Q: What is the target?

A: It is exosortase A system-associated hydrolase 2 from Pseudomonadota, possibly just one domain of it. The binder is a helical minibinder of 94 residues. All structures and outcomes here are predicted by a model, and none is measured.

Q: These are the starting sequences.

Target: MHPRLRITPSFIQGGVGKLFSIHYAPDCITSESECFVVASSFAEEMNRCRYMGTMLAQQLTQQNFGFLVVDAYGTGDSDGEFRDSNWEQSCQDLMTAVSYADTLGYKQVSIMGVRLGALQAMQISGAIKNLKRLIFWQPVINGQATLTQFLRIKIAASMQRDEKVETTQEMEKQIENGQYISVSGYEVGPDLFKGIKAAKFESYIGAVSVPVGWFTVISSTDRKTPRGDLMMIEKWRQKGVAVNHQEIVGPPFWLAHERTLVPELVDATVRYVTESV

Binder: GLKELLKLSKKYKKKVEDDDEGKDNVEYFIYLIKKVLKTGDFDDFIEEGLEFLAFLYDNSDKDNRKILKDIEKDLKNDKKKFIKKFIKFIKKLL

Co-folded model of the target and the binder:
């Protein structure tokens, strides 16, 4: 028997415009119910991670958790264009999503940060009174790394089209001089670039005291979690934060152009949240 | 062939071990090689292998950038020639 999912799309009011939301609800929301609010990955990674997010939402609601995805201004089905987005507004949109979960009846809110979304989750966590825990899927700890990887998509496309190829350094100079750079239909301008470039995990780590589930996806059993990530985990543990760190063997689904699933990551996440109640 | 490229890519991964970004790019490339070895379908590699070439291009000097563009031209046209050239290039980096 397959239980019926309760999926409710709606528009909610953000600071600048309306934001599209999808709420995956348990059968009954009570004062003890916990909602996982998603801080989404960046640009094309958002679409590539969609299938994994849906799998998790389905399994979490079967365990009586809520799951909420709200598209930031300029992304997905929300108002605005990507070129109008900026880091601070996107963080505020995540706060709006947390407030929306409160209006739905959830008294406990957790944030699930996927990739770059982990930095947004970190930035706002200190302001959330009813934050229960953080869940990270392959978190980005330095926003500059995301920008470099994103601009390389344009390098690949330019090579493929046998066009003049600009390096990431050359493109960064253009953005810093006020230009927009289009990558895969996403226009990145100076405000968004500056905000992401400045985002660093270590700037926020001292304001977070809730338990953390940290999930790393590794392509083989040979090599483990990146050294920089391990250093952040250790800093948190030294400050007394409970960090559950798991390495899951699977393909890097956030990079894949085709639908790629890592069911073991979903299973591990569900086990962590159900066993840590 | 692909088995040699896999071996050399694993060596290169170890060389860039201290660079988290470099490791991520090499691991994705290794994943693609393993996928082709398992399935025999080189078309997936053609579509997605360009990301590792872009990483190498971005981090290369002027001479190596010319070589990488030349290698890219063979990716769609002659898979054996592409693999042979790429093996030679990775050996140069090691």
């Amino acid at each position: 028997m397959h239980p019926r999912l309760r999926i409710t799309p709606s528009f909610i009011q953000g600071g600048v415009g309306k934001l599209f939301s999808i709420h995956y609800a348990p059968d009954c929301i009570t004062s003890e119910s916990e909602c996982f609010v998603v801080a989404s990955s960046f640009a094309e990674e958002m679409n590539r991670c969609r299938y994994m997010g849906t799998m998790l939402a389905q399994q979490l609601t079967q365990q009586n958790f809520g799951f909420l995805v709200v598209d930031a201004y300029g992304t997905g089905d929300s108002d605005g264009e990507f070129r109008d987005s900026n880091w601070e507004q996107s963080c505020q949109d995540l706060m709006t999503a947390v407030s929306y979960a409160d209006t739905l009846g959830y008294k406990q809110v957790s944030i699930m940060g996927v990739r770059l979304g982990a930095l947004q989750a970190m930035q706002i966590s200190g302001a959330i009174k009813n934050l229960k825990r953080l869940i990270f899927w392959q978190p980005v700890i330095n926003g500059q790394a995301t920008l470099t990887q994103f601009l390389r998509i344009k390098i690949a496309a330019s090579m493929q089209r046998d066009e003049k190829v600009e390096t990431t350094q050359e493109m960064e100079k253009q953005i810093e001089n006020g230009q927009y750079i289009s990558v895969s239909g996403y226009e990145v301008g100076p405000d968004l670039f500056k905000g992401i470039k400045a985002a660093k995990f270590e700037s926020y780590i001292g304001a977070v005291s809730v338990p953390v589930g940290w999930f790393t996806v590794i392509s083989s059993t040979d090599r483990k979690t990146p050294r920089g990530d391990l250093m952040m985990i250790e800093k948190w543990r030294q400050k007394g934060v409970a960090v559950n760190h798991q390495e899951i063997v699977g393909p890097p689904f956030w990079l894949a152009h085709e639908r790629t699933l890592v069911p073991e990551l979903v299973d591990a996440t569900v086990r962590y949240v159900t066993e840590s109640v | 062939g692909l088995k040699e490229l896999l071996k050399l890519s694993k060596k290169y991964k170890k060389k860039v071990e201290d660079d988290d970004e470099g490791k991520d790019n090499v691991e994705y490339f290794i994943y693609l090689i393993k996928k082709v070895l398992k399935t025999g379908d080189f078309d997936d590699f053609i579509e997605e292998g360009l990301e590792f070439l872009a990483f190498l291009y971005d981090n290369s000097d002027k001479d190596n950038r010319k070589i990488l563009k030349d290698i890219e031209k063979d990716l769609k046209n002659d898979k054996k020639k592409f693999i042979k050239k790429f093996i030679k290039f990775i050996k140069k980096l090691l």

Where does the binder sit?

A: Its third helix lies against a target helix bearing Arg152, Ile155, Met159 and Gln160. Its second helix meets target Pro251, Pro252 and Leu255 and approaches the loop around Arg223. Each step alters the baseline, the best design so far.

Q: What happens with the binder changes Asp18Glu and Glu48Lys?

A: Loop residue Asp18 forms a salt bridge with target Arg227, and Glu48, in the third helix, rests against target His257. The variant comes out about level, so the baseline stays. Glu18 keeps the bridge, and Lys48 still meets His257, though near the target's like-charged Arg48. Binder Glu47 gains a hydrogen bond to His257, perhaps offsetting that repulsion.

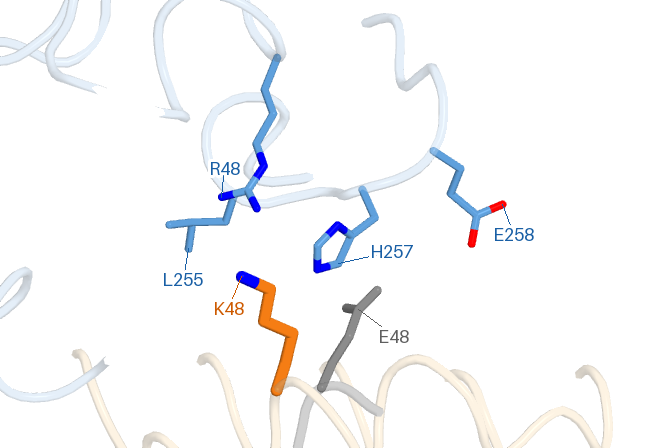
Glu48Lys beside target Arg48, Leu255, His257 and Glu258, with the old side chain gray, the new one orange and target residues blue. Only one of the repeated predictions is pictured each time, with dashes for its possible hydrogen bonds; a bond that most other predictions lack is treated as absent in the text.

Q: And Glu17Leu with Lys76Tyr?

A: Glu17, in the loop, grazes target Arg223, while Lys76, in the fourth helix, lies against target Gln160. This pair comes out behind in the prediction. Leu17 has no lasting contact, and Tyr76 simply takes over at Gln160. Losing an acid near an arginine may contribute.

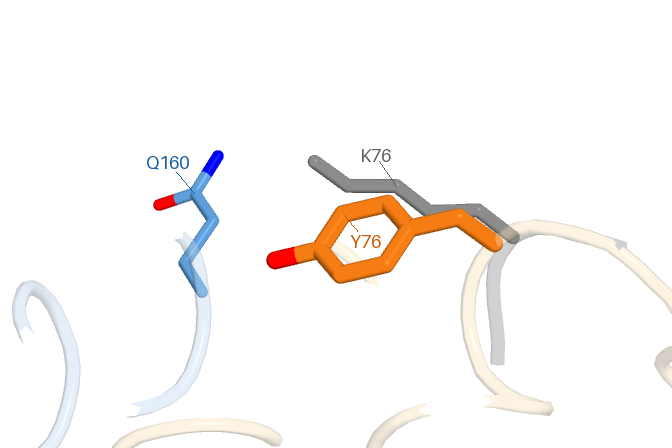
Lys76Tyr with target Gln160.

Q: What about Glu17Asn and Arg65Tyr?

A: Glu17 is at the edge of target Arg223, and Arg65, in the fourth helix, only brushes target Thr167. The prediction puts the variant far behind. Asn17 makes no regular contact, and Tyr65 stays marginal. Binder Tyr57 leaves target Met159 but bonds to the Val165 backbone, and binder Lys69 pairs with target Asp162. These mixed shifts don't explain so large a drop.

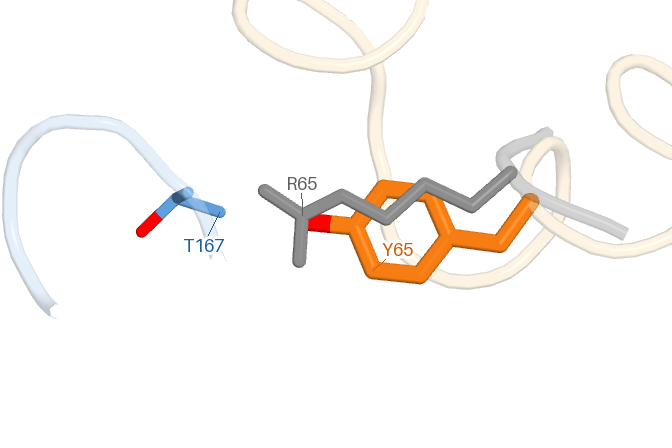
Arg65Tyr with target Thr167.

Q: How do Lys13Ile and Leu53Glu fare?

A: Lys13, in the first helix, skims target Ser220, Asp222 and Arg223; Leu53, in the third, skims target Met159. Together the changes come out behind. Ile13 settles against Arg223, while Glu53 hardly reaches Met159. A charge replacing leucine may disturb the binder's own packing.

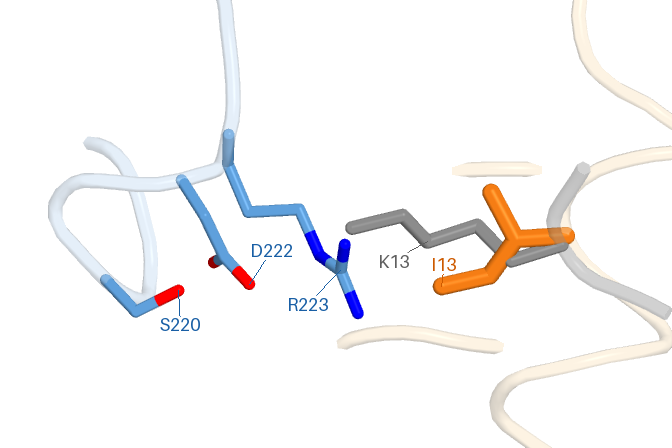
Lys13Ile with target Ser220, Asp222 and Arg223.

Q: And Leu50Ile with Leu68Glu?

A: Leu50, in the third helix, leans on target Gln160, and Leu68, in the fourth, has slight contact with target Met159. The result is far behind in the prediction. The binder cannot be placed reliably, so its new contacts are unknown. Isoleucine suits helices less well than leucine, and glutamate removes a hydrophobic side chain; either might unsettle this face.

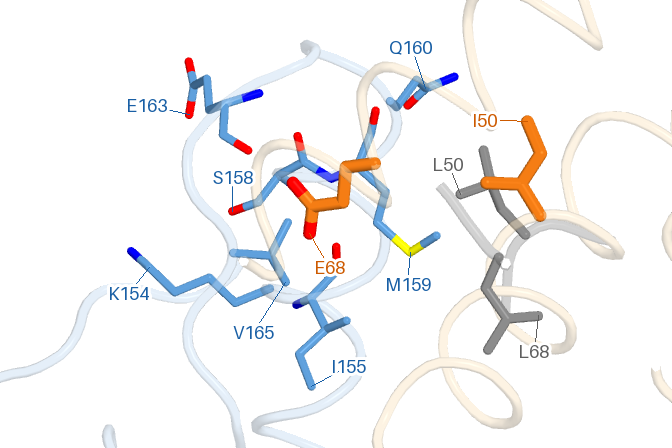
Leu50Ile and Leu68Glu, laid onto the baseline's pose, near target Ile155, Met159, Gln160 and Val165.

Q: What do Asp18Trp and Arg65Asn do?

A: Asp18 pairs with target Arg227, and Arg65 sits on the fringe of target Thr167. This variant comes out far behind, with no dependable placement on the target. Tryptophan cannot keep the salt bridge as glutamate does, a plausible cost, though Asn65 may share the blame.

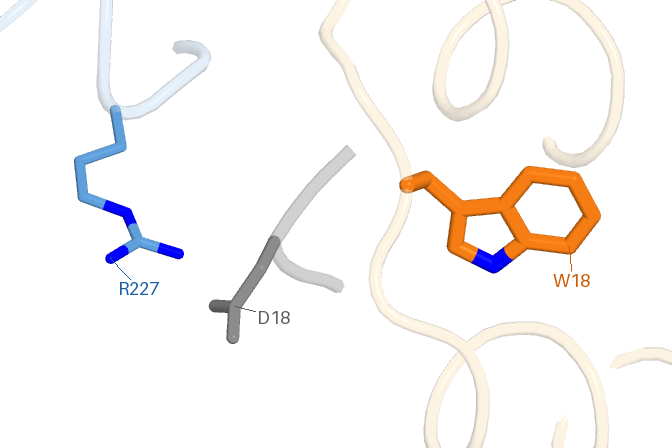
Asp18Trp, laid onto the baseline's pose, with target Arg227.

Q: What about Lys35Tyr and Leu53Met?

A: Lys35, in the second helix, just reaches target Glu258, as Leu53 does target Met159. In the prediction, the pair falls behind. Met53 fits more closely against Met159, but Tyr35 finds no consistent partner. Giving up a positive charge near Glu258 may outweigh the added packing.

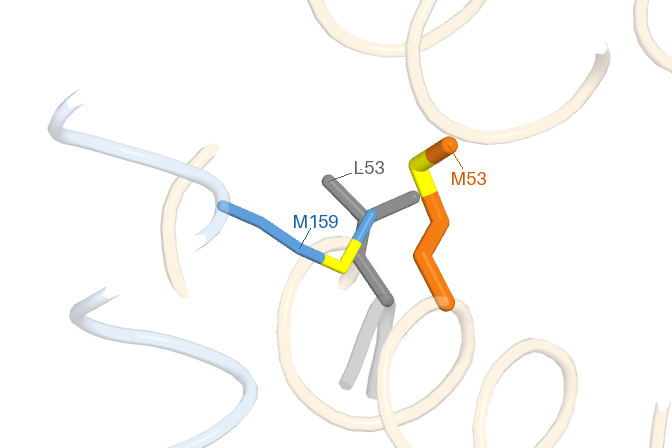
Leu53Met with target Met159.

Q: And Glu51Asp with Lys69Arg?

A: Glu51, in the third helix, grazes target Leu255 and His257. Lys69, in the fourth, lightly touches target Met159, Glu163 and Val165. The variant comes out ahead in the prediction and becomes the baseline. Asp51 only brushes target Ala156, but Arg69 lies against Met159 and Val165, forms a salt bridge with target Asp162 and hydrogen-bonds to the Glu163 backbone. Arginine's reach and broad charged tip probably suit this partly greasy, partly acidic patch, though neither change is tested alone.

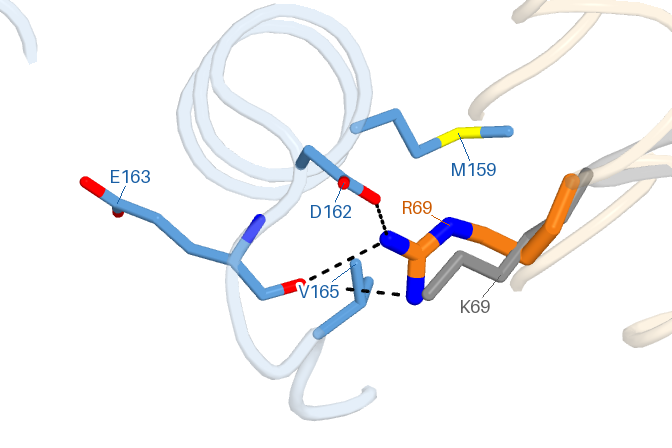
Lys69Arg with target Met159, Asp162, Glu163 and Val165.

Q: What happens with Lys13Glu and Lys23Tyr?

A: In this baseline Lys13 pairs with target Asp222, while Lys23, in the second helix, sits near the like-charged target Arg223. The prediction places the pair far ahead, and both changes carry forward. Glu13 forms a salt bridge with Arg223. Tyr23 rests on Arg223 and target Pro226, and hydrogen-bonds to Arg223 and the target's Lys224 backbone. Binder Glu27 also gains a bond to the target's Ser219 backbone. Replacing positive charges with an acid and a ring likely lets the binder close around Arg223.

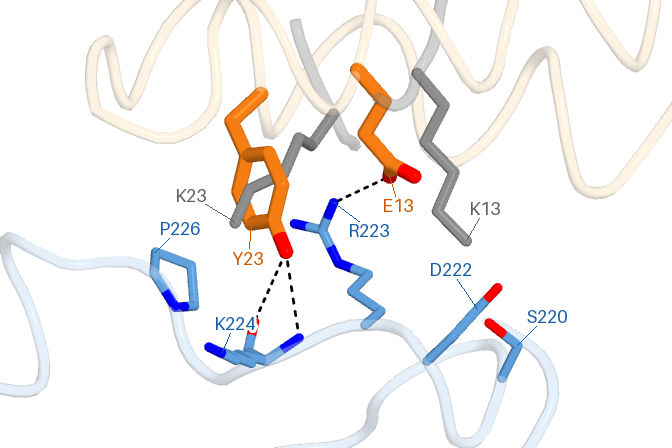
Lys23Tyr and Lys13Glu with target Asp222, Arg223, Lys224 and Pro226.

Q: How about Glu21Gln and Glu27Asp?

A: Both are in the second helix. Glu21 pairs with target Arg152; Glu27 pairs with target Arg223 and bonds to the side chain and backbone of target Ser219. These changes come out behind. Gln21 touches target Ala145 and Thr148 but offers Arg152 a hydrogen bond without the charge. The shorter Asp27 keeps its salt bridge yet misses the Ser219 backbone. Binder Asp20 also loses its bonds to the backbone of target Arg227 and Gly228. Both charge and reach may matter.

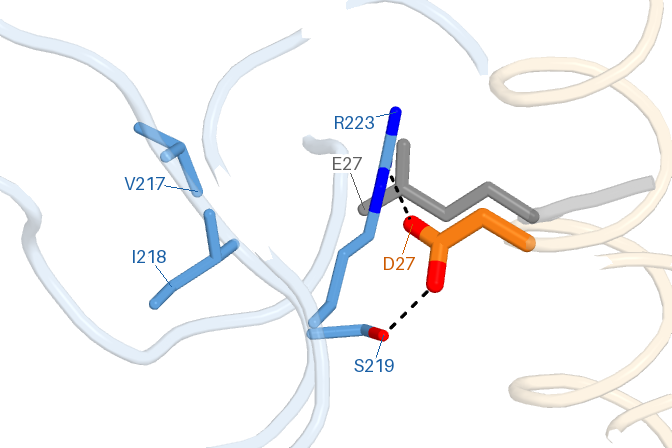
Glu27Asp with target Val217, Ile218, Ser219 and Arg223.

Q: And Glu13Ser with Arg65Lys?

A: Glu13 holds its salt bridge to target Arg223, and Arg65 remains peripheral at target Thr167. The baseline stays ahead of this variant in the prediction. Ser13 scarcely reaches Arg223, and Lys65 is still peripheral. Binder Asp20 loses its backbone partners, and Tyr23 its bond to Arg223, suggesting that Glu13 helps anchor the region.

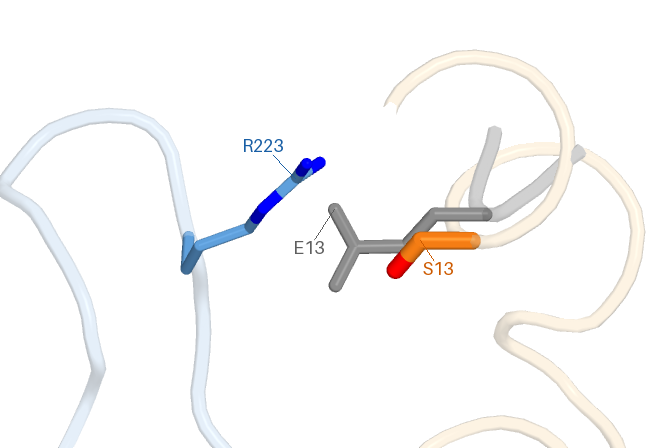
Glu13Ser with target Arg223.

Q: What do Asn25Tyr and Arg65Tyr do?

A: Asn25, in the second helix, grazes target Gln149 and Arg152, and Arg65 grazes target Thr167. The design comes out behind. Tyr25 bonds to the Gln149 backbone and meets target Leu255, while Tyr65 adds nothing. Despite other gains at target His257, the same bonds from binder Asp20 and Tyr23 disappear. The larger ring at 25 may shift the helix.

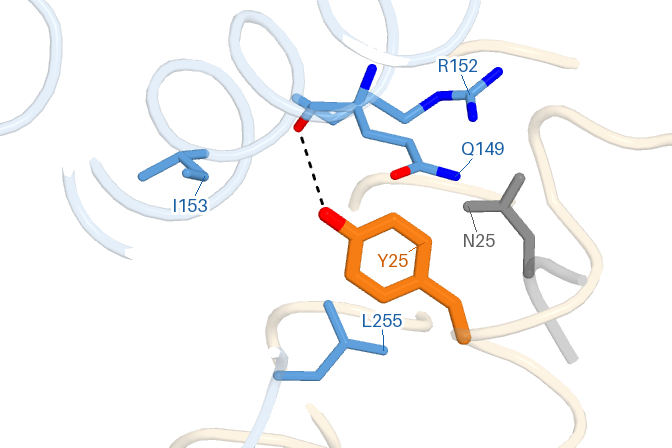
Asn25Tyr with target Gln149, Arg152, Ile153 and Leu255.

Q: What about Asn25Asp and Glu48Leu?

A: Asn25 is marginal at target Gln149 and Arg152, whereas Glu48 now rests on target His257 and bonds to its backbone. This combination lands behind in the prediction. Asp25 pairs with Arg152, but binder Glu21 loses that bridge, so it is apparently just traded. Leu48 drops away from the target, and binder Asp20 again loses its backbone bonds.

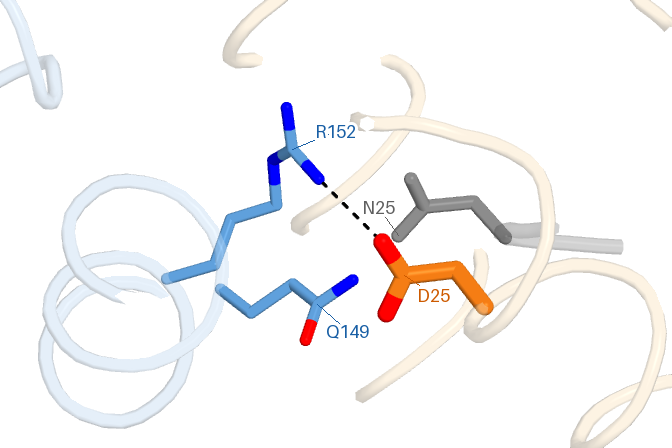
Asn25Asp with target Gln149 and Arg152.

Q: And Asp20Gln with Arg65Gln?

A: Asp20, in the second helix, touches target Pro226 and bonds to the Arg227 and Gly228 backbone; Arg65 skims target Thr167. The pair comes out behind. Gln20 keeps only Pro226, Gln65 stays marginal, and binder Tyr23 loses its hydrogen bonds and its Pro226 contact. A short carboxylate probably fits these backbone amides better.

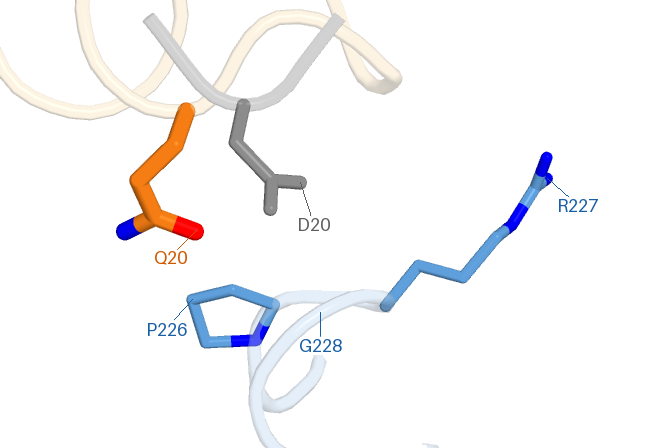
Asp20Gln with target Pro226, Arg227 and Gly228.

Q: Which design is best overall?

A: The one carrying Lys13Glu, Lys23Tyr, Glu51Asp and Lys69Arg. It comes out far ahead of the start, with a confidently predicted interface.

Final binder: GLKELLKLSKKYEKKVEDDDEGYDNVEYFIYLIKKVLKTGDFDDFIEEGLDFLAFLYDNSDKDNRKILRDIEKDLKNDKKKFIKKFIKFIKKLL

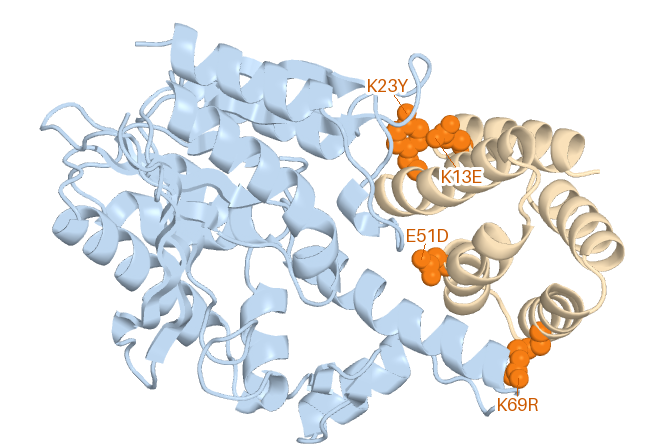
The whole final complex, with the target pale blue, the binder pale orange and side chains differing from the start as orange spheres.

Q: What does this target want from a binder?

A: The predictions favor acids around target Arg223, supplied by binder Glu13, Asp24 and Glu27, with a tyrosine ring at binder position 23 and a short acid at 20 for the neighboring backbone. They favor arginine at 69, spanning target Met159, Val165 and Asp162.

Binder Glu21 and Asp58 pair with target Arg152, and Lys35 with target Glu258. Binder Tyr28 and Tyr31 cover the target's Pro251 to Leu255 patch, while Ala54, Phe55 and Tyr57 cover the Arg152 helix. These hydrophobic residues and Asp58 are never varied, so their value is inferred from contacts.

The predictions argue against lysines beside Arg223, removing the acids at binder positions 17, 18, 20 and 21, and putting charges in place of Leu53 or Leu68. Every variant replacing Arg65 also falls behind, despite its slight contact. Because changes always come in pairs, each single-position preference remains tentative.